# Designing a minibinder for a Rhodoblastus globin

The target is a globin domain-containing protein from Rhodoblastus sp.

Target sequence: MTRDQAQIVEDSFAAIGPVTLAMGEAFYENLFETAPDMRALFSHETSDQAMRFAQVLAYVVSNLRAPDQLLPIIRNLGARHREFGVVAEHFAPFKTALLRTLRDKMGNHWGTEVETAWSSTFDMLAKEMQNA

Starting binder: SFYDKTVELANRGIVVLKKKGAKREANIIAALANFVIASGDQEILDEFEEVILAIEESLEKGKIAIEKFKKRAGEYLLQ

Structure prediction before any mutation:
């Protein structure tokens, strides 16, 4: 991920305004539309999961330029997901759900450059989550 | 409300940072405000308020407070 892509992610995230529980809920709805079989992995405490998603997303964006701080936390989160049964095949639908959620939230601010920056950010995070 | 307080604090900090030409820090504050909202945790909000007060004192104190809060947020995620 380049410095320019980090700035695009930071700028676009700031432009969408307040992120709420609703964004996390929309993410999981999009995930289960994309990959219904994954519902069994996330069957508990749906509002807590939605809040946790929003917390992680906001944390990642605030630390994109501090990999020494960000990556150890991402690796820890990856290990926790493996304990719940998340495997490599789940990251493609996870990416699809995330990008759709952001597109829907950003509306007219969503374009090819923004999509590419978020896609590259996800790919980096997914790689680190699987390396723990 | 918790939400309204967080948004008010964030807007105060963002206005000050933009006036001082610190646009990246303003974007970081926007992201951290979303973290606070998603946490729903009053202790996290109180600590975020301290960040905003530091920003209003000076840019240098604000930058230090921002970095301290980012570490706190990481620790919060791992608990």
């Amino acid at each position: 991920m380049t410095r320019d892509q980090a700035q695009i992610v930071e700028d676009s995230f700031a432009a969408i305004g307040p992120v709420t529980l609703a964004m996390g809920e929309a993410f999981y709805e999009n995930l289960f539309e994309t990959a219904p079989d994954m519902r069994a992995l996330f069957s508990h405490e749906t509002s807590d999961q939605a809040m946790r998603f929003a917390q992680v997303l906001a944390y990642v964006v605030s630390n994109l330029r501090a990999p020494d701080q960000l990556l150890p936390i991402i690796r820890n989160l990856g290990a926790r997901h493996r304990e719940f049964g998340v495997v490599a095949e789940h990251f493609a639908p996870f990416k699809t759900a995330l990008l759709r959620t952001l597109r829907d939230k950003m509306g007219n601010h969503w374009g090819t450059e923004v999509e590419t920056a978020w896609s590259s950010t996800f790919d980096m995070l997914a790689k680190e989550m699987q390396n723990a | 409300s918790f939400y309204d307080k967080t948004v008010e604090l964030a807007n105060r900090g963002i206005v000050v940072l933009k006036k001082k030409g610190a646009k990246r820090e303003a974007n970081i504050i926007a992201a951290l405000a979303n973290f606070v909202i998603a946490s729903g945790d009053q202790e996290i909000l109180d600590e975020f308020e301290e960040v905003i007060l530091a920003i209003e004192e000076s840019l240098e104190k604000g930058k230090i407070a921002i970095e301290k809060f980012k570490k706190r947020a990481g620790e919060y995620l791992l608990q």

All structures here, and all verdicts on whether binding rises, falls or holds, come from computation rather than measurement.

## 1. Tyr76Asn

Where does Tyr76Asn stand in predicted binding relative to the starting binder, our first template? Behind it. The tyrosine, on binder helix 4, only grazes the target's Arg52 and Gln55. Asparagine hydrogen-bonds to Gln55, but binder Ala38 loses its backbone hydrogen bond to that same residue, so the trade may be a poor one.

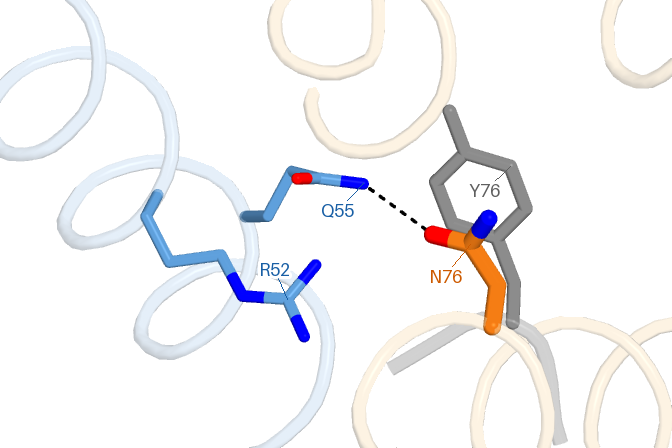
Tyr76Asn beside Arg52 and Gln55, with the old side chain gray, the new one orange and target residues blue. These views use one predicted model apiece and draw its polar contacts as dashes; the description keeps to bonds found in a majority of the models.

## 2. Ala31Lys

Is Ala31Lys tolerated without loss of affinity? No, predicted affinity falls sharply. Ala31, on binder helix 2, nestles against the target's Phe13, Val61 and Ser62. With lysine, no reliable binding arrangement emerges, suggesting that a long, charged side chain does not fit here.

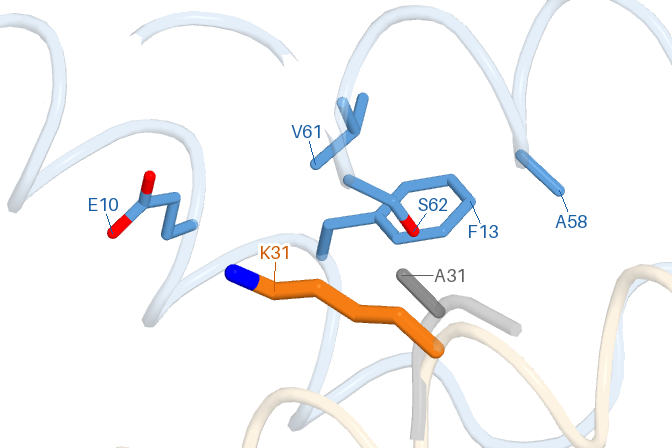
Ala31Lys among target Glu10, Phe13, Ala58, Val61 and Ser62.

## 3. Leu77Pro

If we introduce Leu77Pro, does predicted binding go down? Yes, steeply. Leu77, on helix 4, lies against the target's Gln55, Val56 and Tyr59, and its backbone hydrogen-bonds to Arg52. The proline variant cannot be placed with confidence. Proline probably sacrifices leucine's hydrophobic reach and distorts the helix.

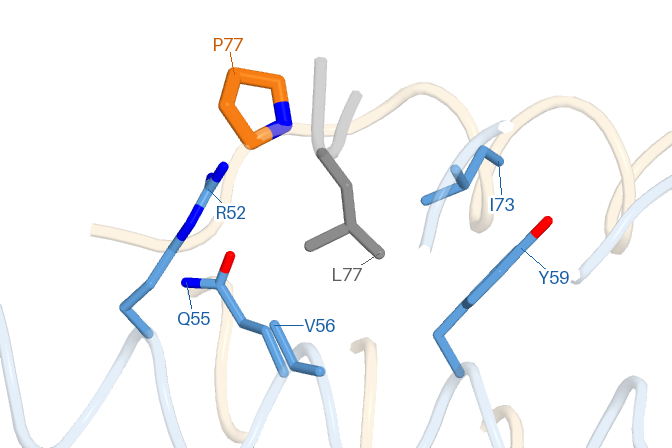
Leu77Pro, laid onto the earlier design's pose, near target Arg52, Gln55, Val56, Tyr59 and Ile73.

## 4. Ala38Leu

How does Ala38Leu compare with the template? It trails in predicted binding. Leucine keeps alanine's contacts with target Ala54 and Gln55 and adds Thr20 and Met51. However, the backbone hydrogen bond to Gln55 disappears, and binder Asn34 leaves target Phe13. The extra bulk may push helix 2 out of place.

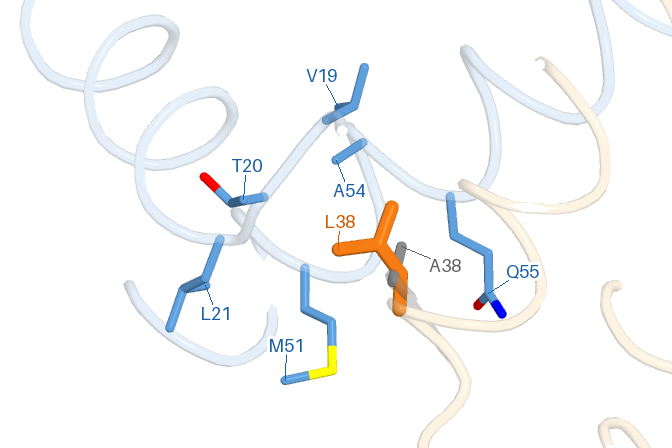
Ala38Leu near target Thr20, Met51, Ala54 and Gln55.

## 5. Asn27Glu

Can the binder take Asn27Glu without losing affinity? No, modelled affinity drops. Asn27, on helix 2, hydrogen-bonds to target Asp11 and touches Ala14. Glutamate bonds to target Gln7 instead, bringing its negative charge close to Glu10 and Asp11, where repulsion is likely. Binder Ala30 and Phe35 also lose contact with target Ala14 and Tyr59, respectively.

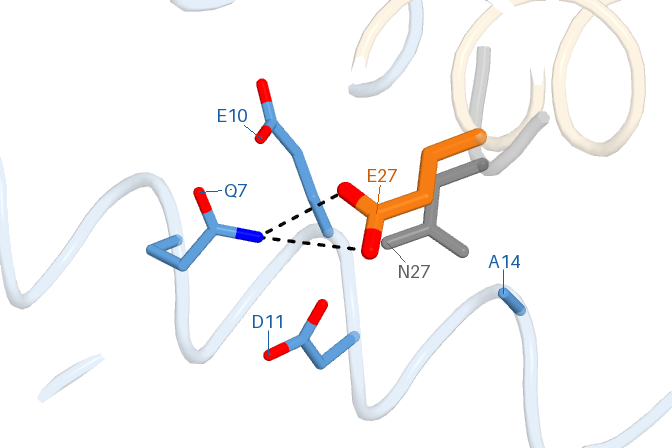
Asn27Glu beside target Gln7, Glu10, Asp11 and Ala14.

## 6. Phe35Met

Does Phe35Met lower binding? Yes, the predicted drop is large. On helix 2, phenylalanine rests against target Gln55 and Tyr59, while methionine retains only Gln55. A flexible chain is presumably a poor replacement for a broad, rigid ring.

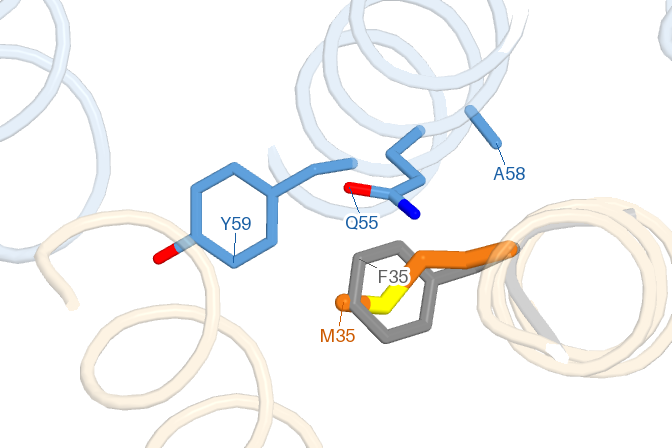
Phe35Met with target Gln55, Ala58 and Tyr59.

## 7. Ser39Thr

Where does Ser39Thr stand against the template? Ahead in predicted binding, so this design becomes the new template. Serine, on helix 2, just brushes target Met51 and Gln55. Threonine settles against Gln55, plausibly helped by its extra methyl group. Binder Phe35 loses its contact with target Tyr59, so that contact alone probably does not explain the ring's value.

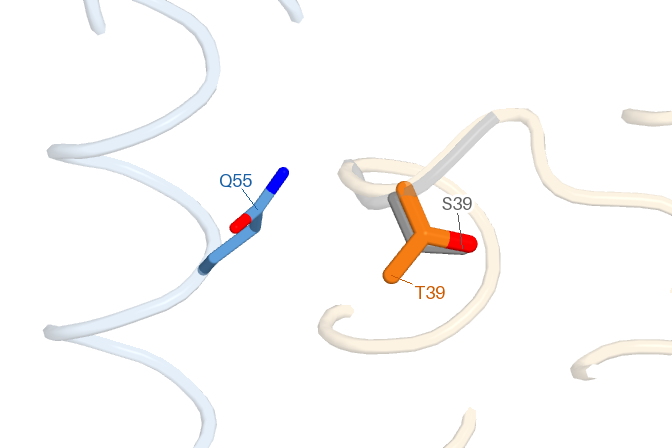
Ser39Thr next to target Gln55.

## 8. Lys23Arg

Is Lys23Arg tolerated? Yes, with expected affinity about the same, and the template keeps lysine. Lys23, on helix 2, forms a salt bridge with target Asp11, whereas arginine merely skims Gln7. The bridge appears dispensable, perhaps because surface ion pairs compete with water.

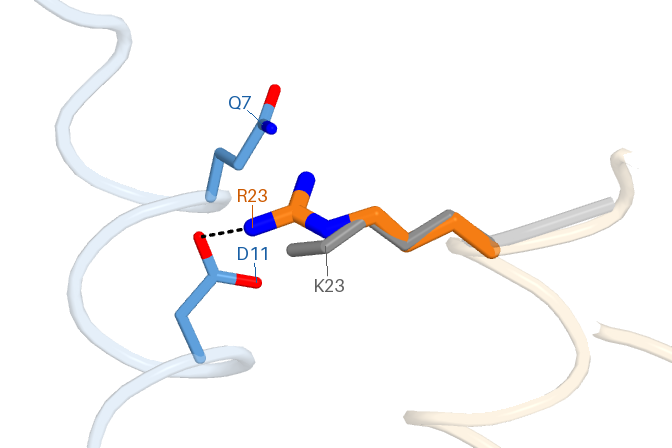
Lys23Arg near target Gln7 and Asp11.

## 9. Leu78Thr

If we make Leu78Thr, does binding go down? No, it is predicted to hold steady, and the template stays. At the end of helix 4, both residues touch target Ile73 and Asn76 and hydrogen-bond through the backbone to Arg80. Binder Leu77 adds packing against target Arg52, without evident benefit.

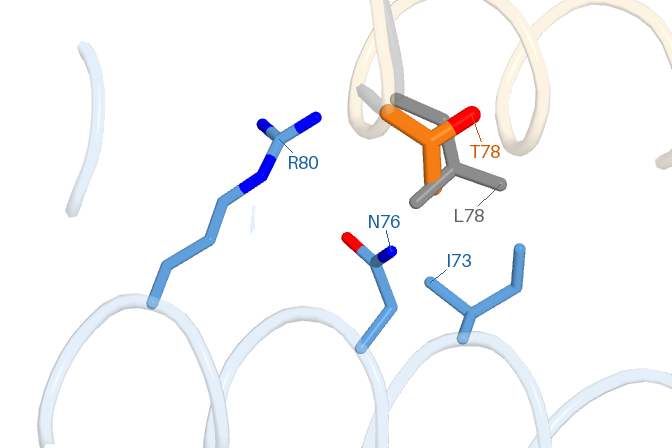
Leu78Thr beside target Ile73, Asn76 and Arg80.

## 10. Ala10Arg

Where does Ala10Arg place relative to the template? Ahead in modelled binding, and it is carried forward alongside Ser39Thr. Alanine, on helix 1, has no consistent contact with the target. Arginine reaches Pro18 in a target loop, and binder Val7 joins it there as Asn34 lets go. The gain may come from arginine's long carbon chain covering the proline ring, since no salt bridge appears.

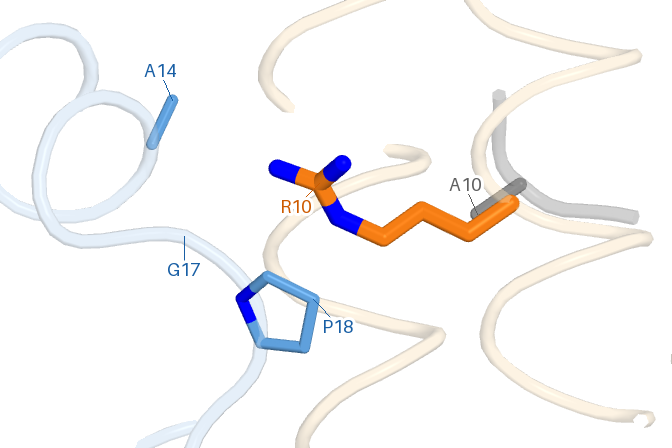
Ala10Arg near target Ala14, Gly17 and Pro18.

## 11. Leu32Tyr

Does affinity survive Leu32Tyr intact? No, some is predicted to be lost. Tyrosine preserves this helix 2 position's contact with target Ser62 and adds a hydrogen bond to Asn63. But binder Leu77 separates from target Val56, and that lost hydrophobic contact may outweigh the new bond.

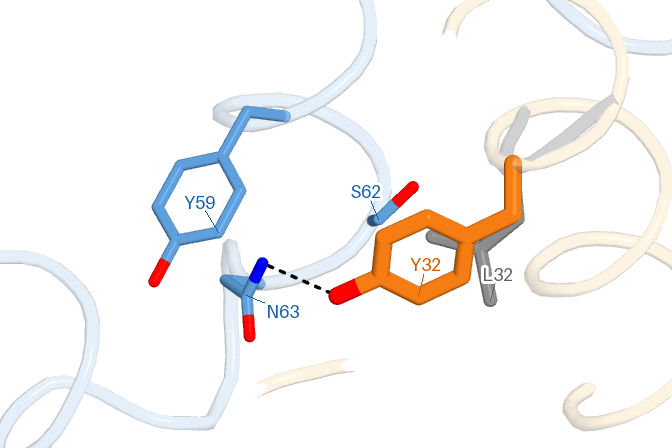
Leu32Tyr with target Tyr59, Ser62 and Asn63.

## 12. Val7Ala

Does Val7Ala weaken binding? No, the prediction holds steady, and valine stays. Alanine on helix 1 still reaches target Pro18. Binder Arg10 gains a hydrogen bond to the backbone of target Ala14, while binder Asn27 leaves Ala14 and Arg24 loses a salt bridge with target Glu10. These shifts may roughly cancel.

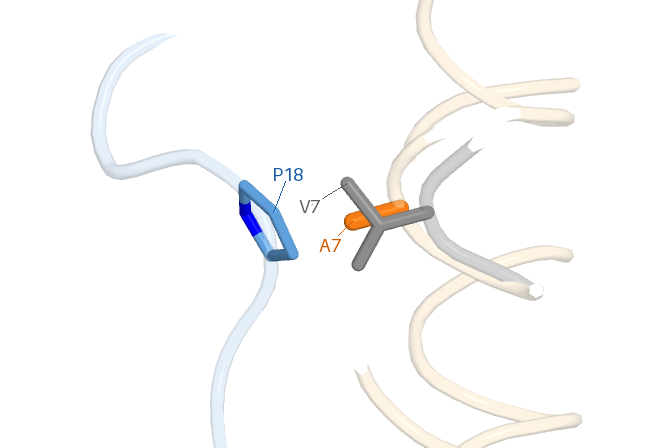
Val7Ala beside target Pro18.

## 13. Leu78Ile

How does Leu78Ile compare with the template? Level in computed binding, so it is not adopted. Like leucine and threonine, isoleucine contacts target Ile73 and Asn76 and keeps the backbone bond to Arg80. The exact side chain seems to matter little among these three.

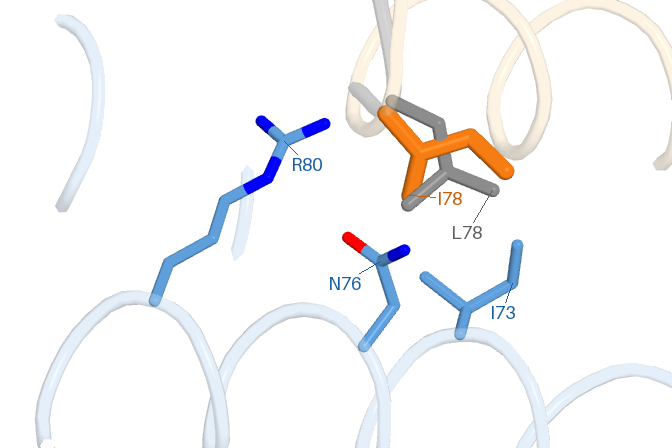
Leu78Ile beside target Ile73, Asn76 and Arg80.

## 14. Tyr76Thr

Is Tyr76Thr tolerated without loss of affinity? Yes, predicted affinity is essentially unchanged, and the template stands. Threonine grazes target Arg52 and Gln55 as tyrosine does, and binder Lys23 gains a salt bridge with target Asp11. The ring seems unnecessary, so asparagine's earlier setback more likely reflects altered bonding around Gln55.

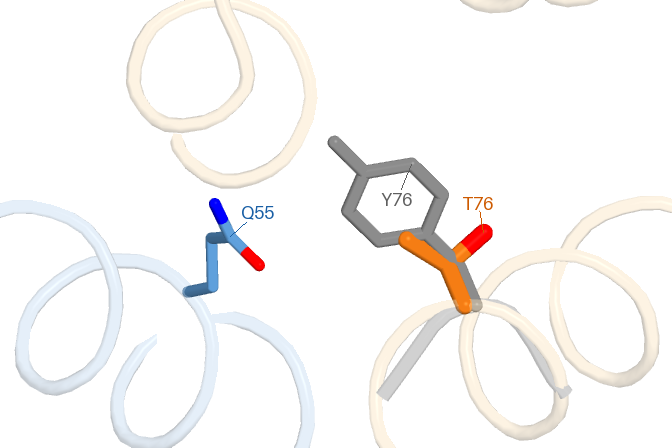
Tyr76Thr near target Gln55.

## 15. Ile28Trp

If we introduce Ile28Trp, does binding drop? No, it is modelled as about equal, and isoleucine remains. On helix 2, isoleucine scarcely meets target Ser62. Tryptophan leans against it and hydrogen-bonds to Glu10, but binder Arg24 loses its salt bridge to Glu10, possibly offsetting the gains.

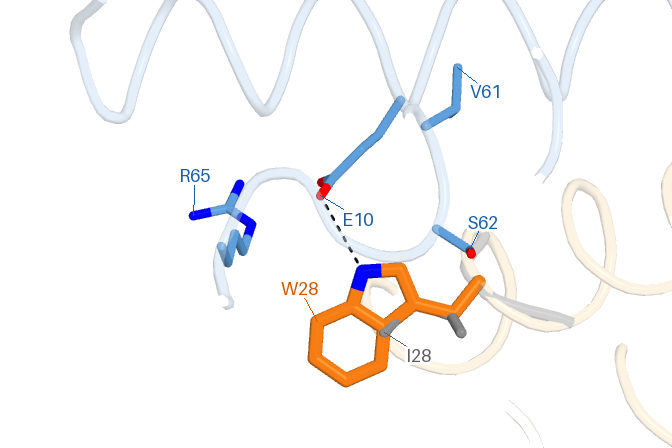
Ile28Trp among target Glu10, Val61, Ser62 and Arg65.

## 16. Arg24Lys

Where does Arg24Lys stand? Level with the template in predicted binding, so arginine is retained. Both helix 2 side chains lie against target Arg65 despite the like charge, but lysine lacks the salt bridge to Glu10. Binder Arg10 gains a backbone partner in target Ala14, while Asn27 loses touch with it. Again, the bridge looks nonessential.

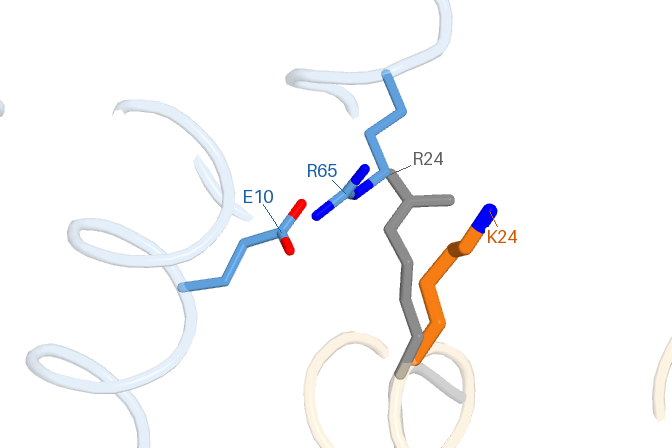
Arg24Lys with target Glu10 and Arg65.

## 17. Ala31Glu

Is Ala31Glu tolerated without loss of affinity? No, the predicted loss is large. Glutamate still contacts target Phe13, Val61 and Ser62, but binder Arg10 parts from target Pro18, and Asn27 from Ala14. Since lysine also fares badly, the likely problem is bulk or a buried charge of either sign.

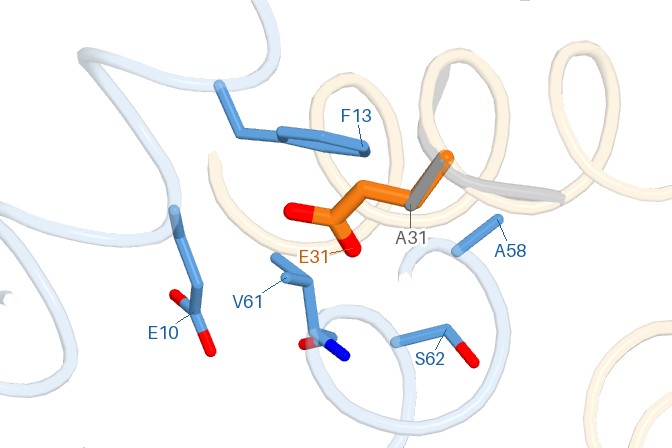
Ala31Glu among target Glu10, Phe13, Ala58, Val61 and Ser62.

## What this target wants from a binder

The best design carries Ala10Arg + Ser39Thr. Its interface is modelled with confidence, and it is predicted to bind far better than the starting binder.

Final binder: SFYDKTVELRNRGIVVLKKKGAKREANIIAALANFVIATGDQEILDEFEEVILAIEESLEKGKIAIEKFKKRAGEYLLQ

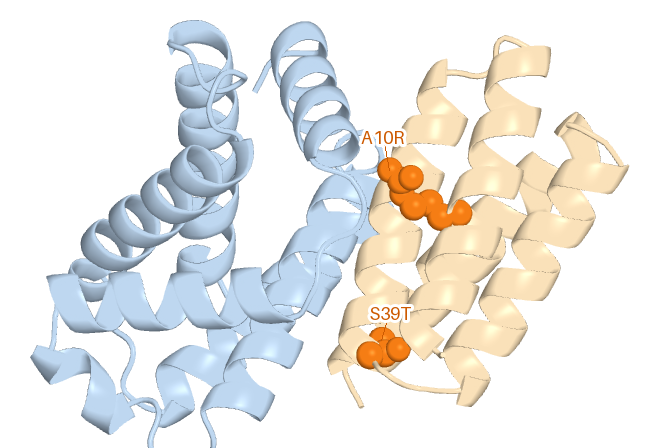
The final complex, with the target pale blue, the binder pale orange and side chains that differ from the start as orange spheres.

The predictions favor a closely seated helix 2. That means small alanines at binder positions 31 and 38, facing the target's Phe13/Val61/Ser62 and Ala54/Gln55 patches, with an aromatic Phe35 and a compact Thr39 against target Gln55. Neutral Asn27 suits the acidic patch at target Glu10 and Asp11, and leucine is preferred to tyrosine at 32. Helix 4 benefits from hydrophobic Leu77 against target Val56 and Tyr59, and helix 1 from the reach of Arg10 to target Pro18.

Binder positions 7, 23, 24, 28 and 78 accept the substitutions tried, and 76 accepts threonine but not asparagine. The predictions argue against long, charged residues at 31, extra bulk at 38, negative charge at 27, methionine at 35 and proline at 77. They also discourage adding a hydrogen bond at the expense of existing contacts.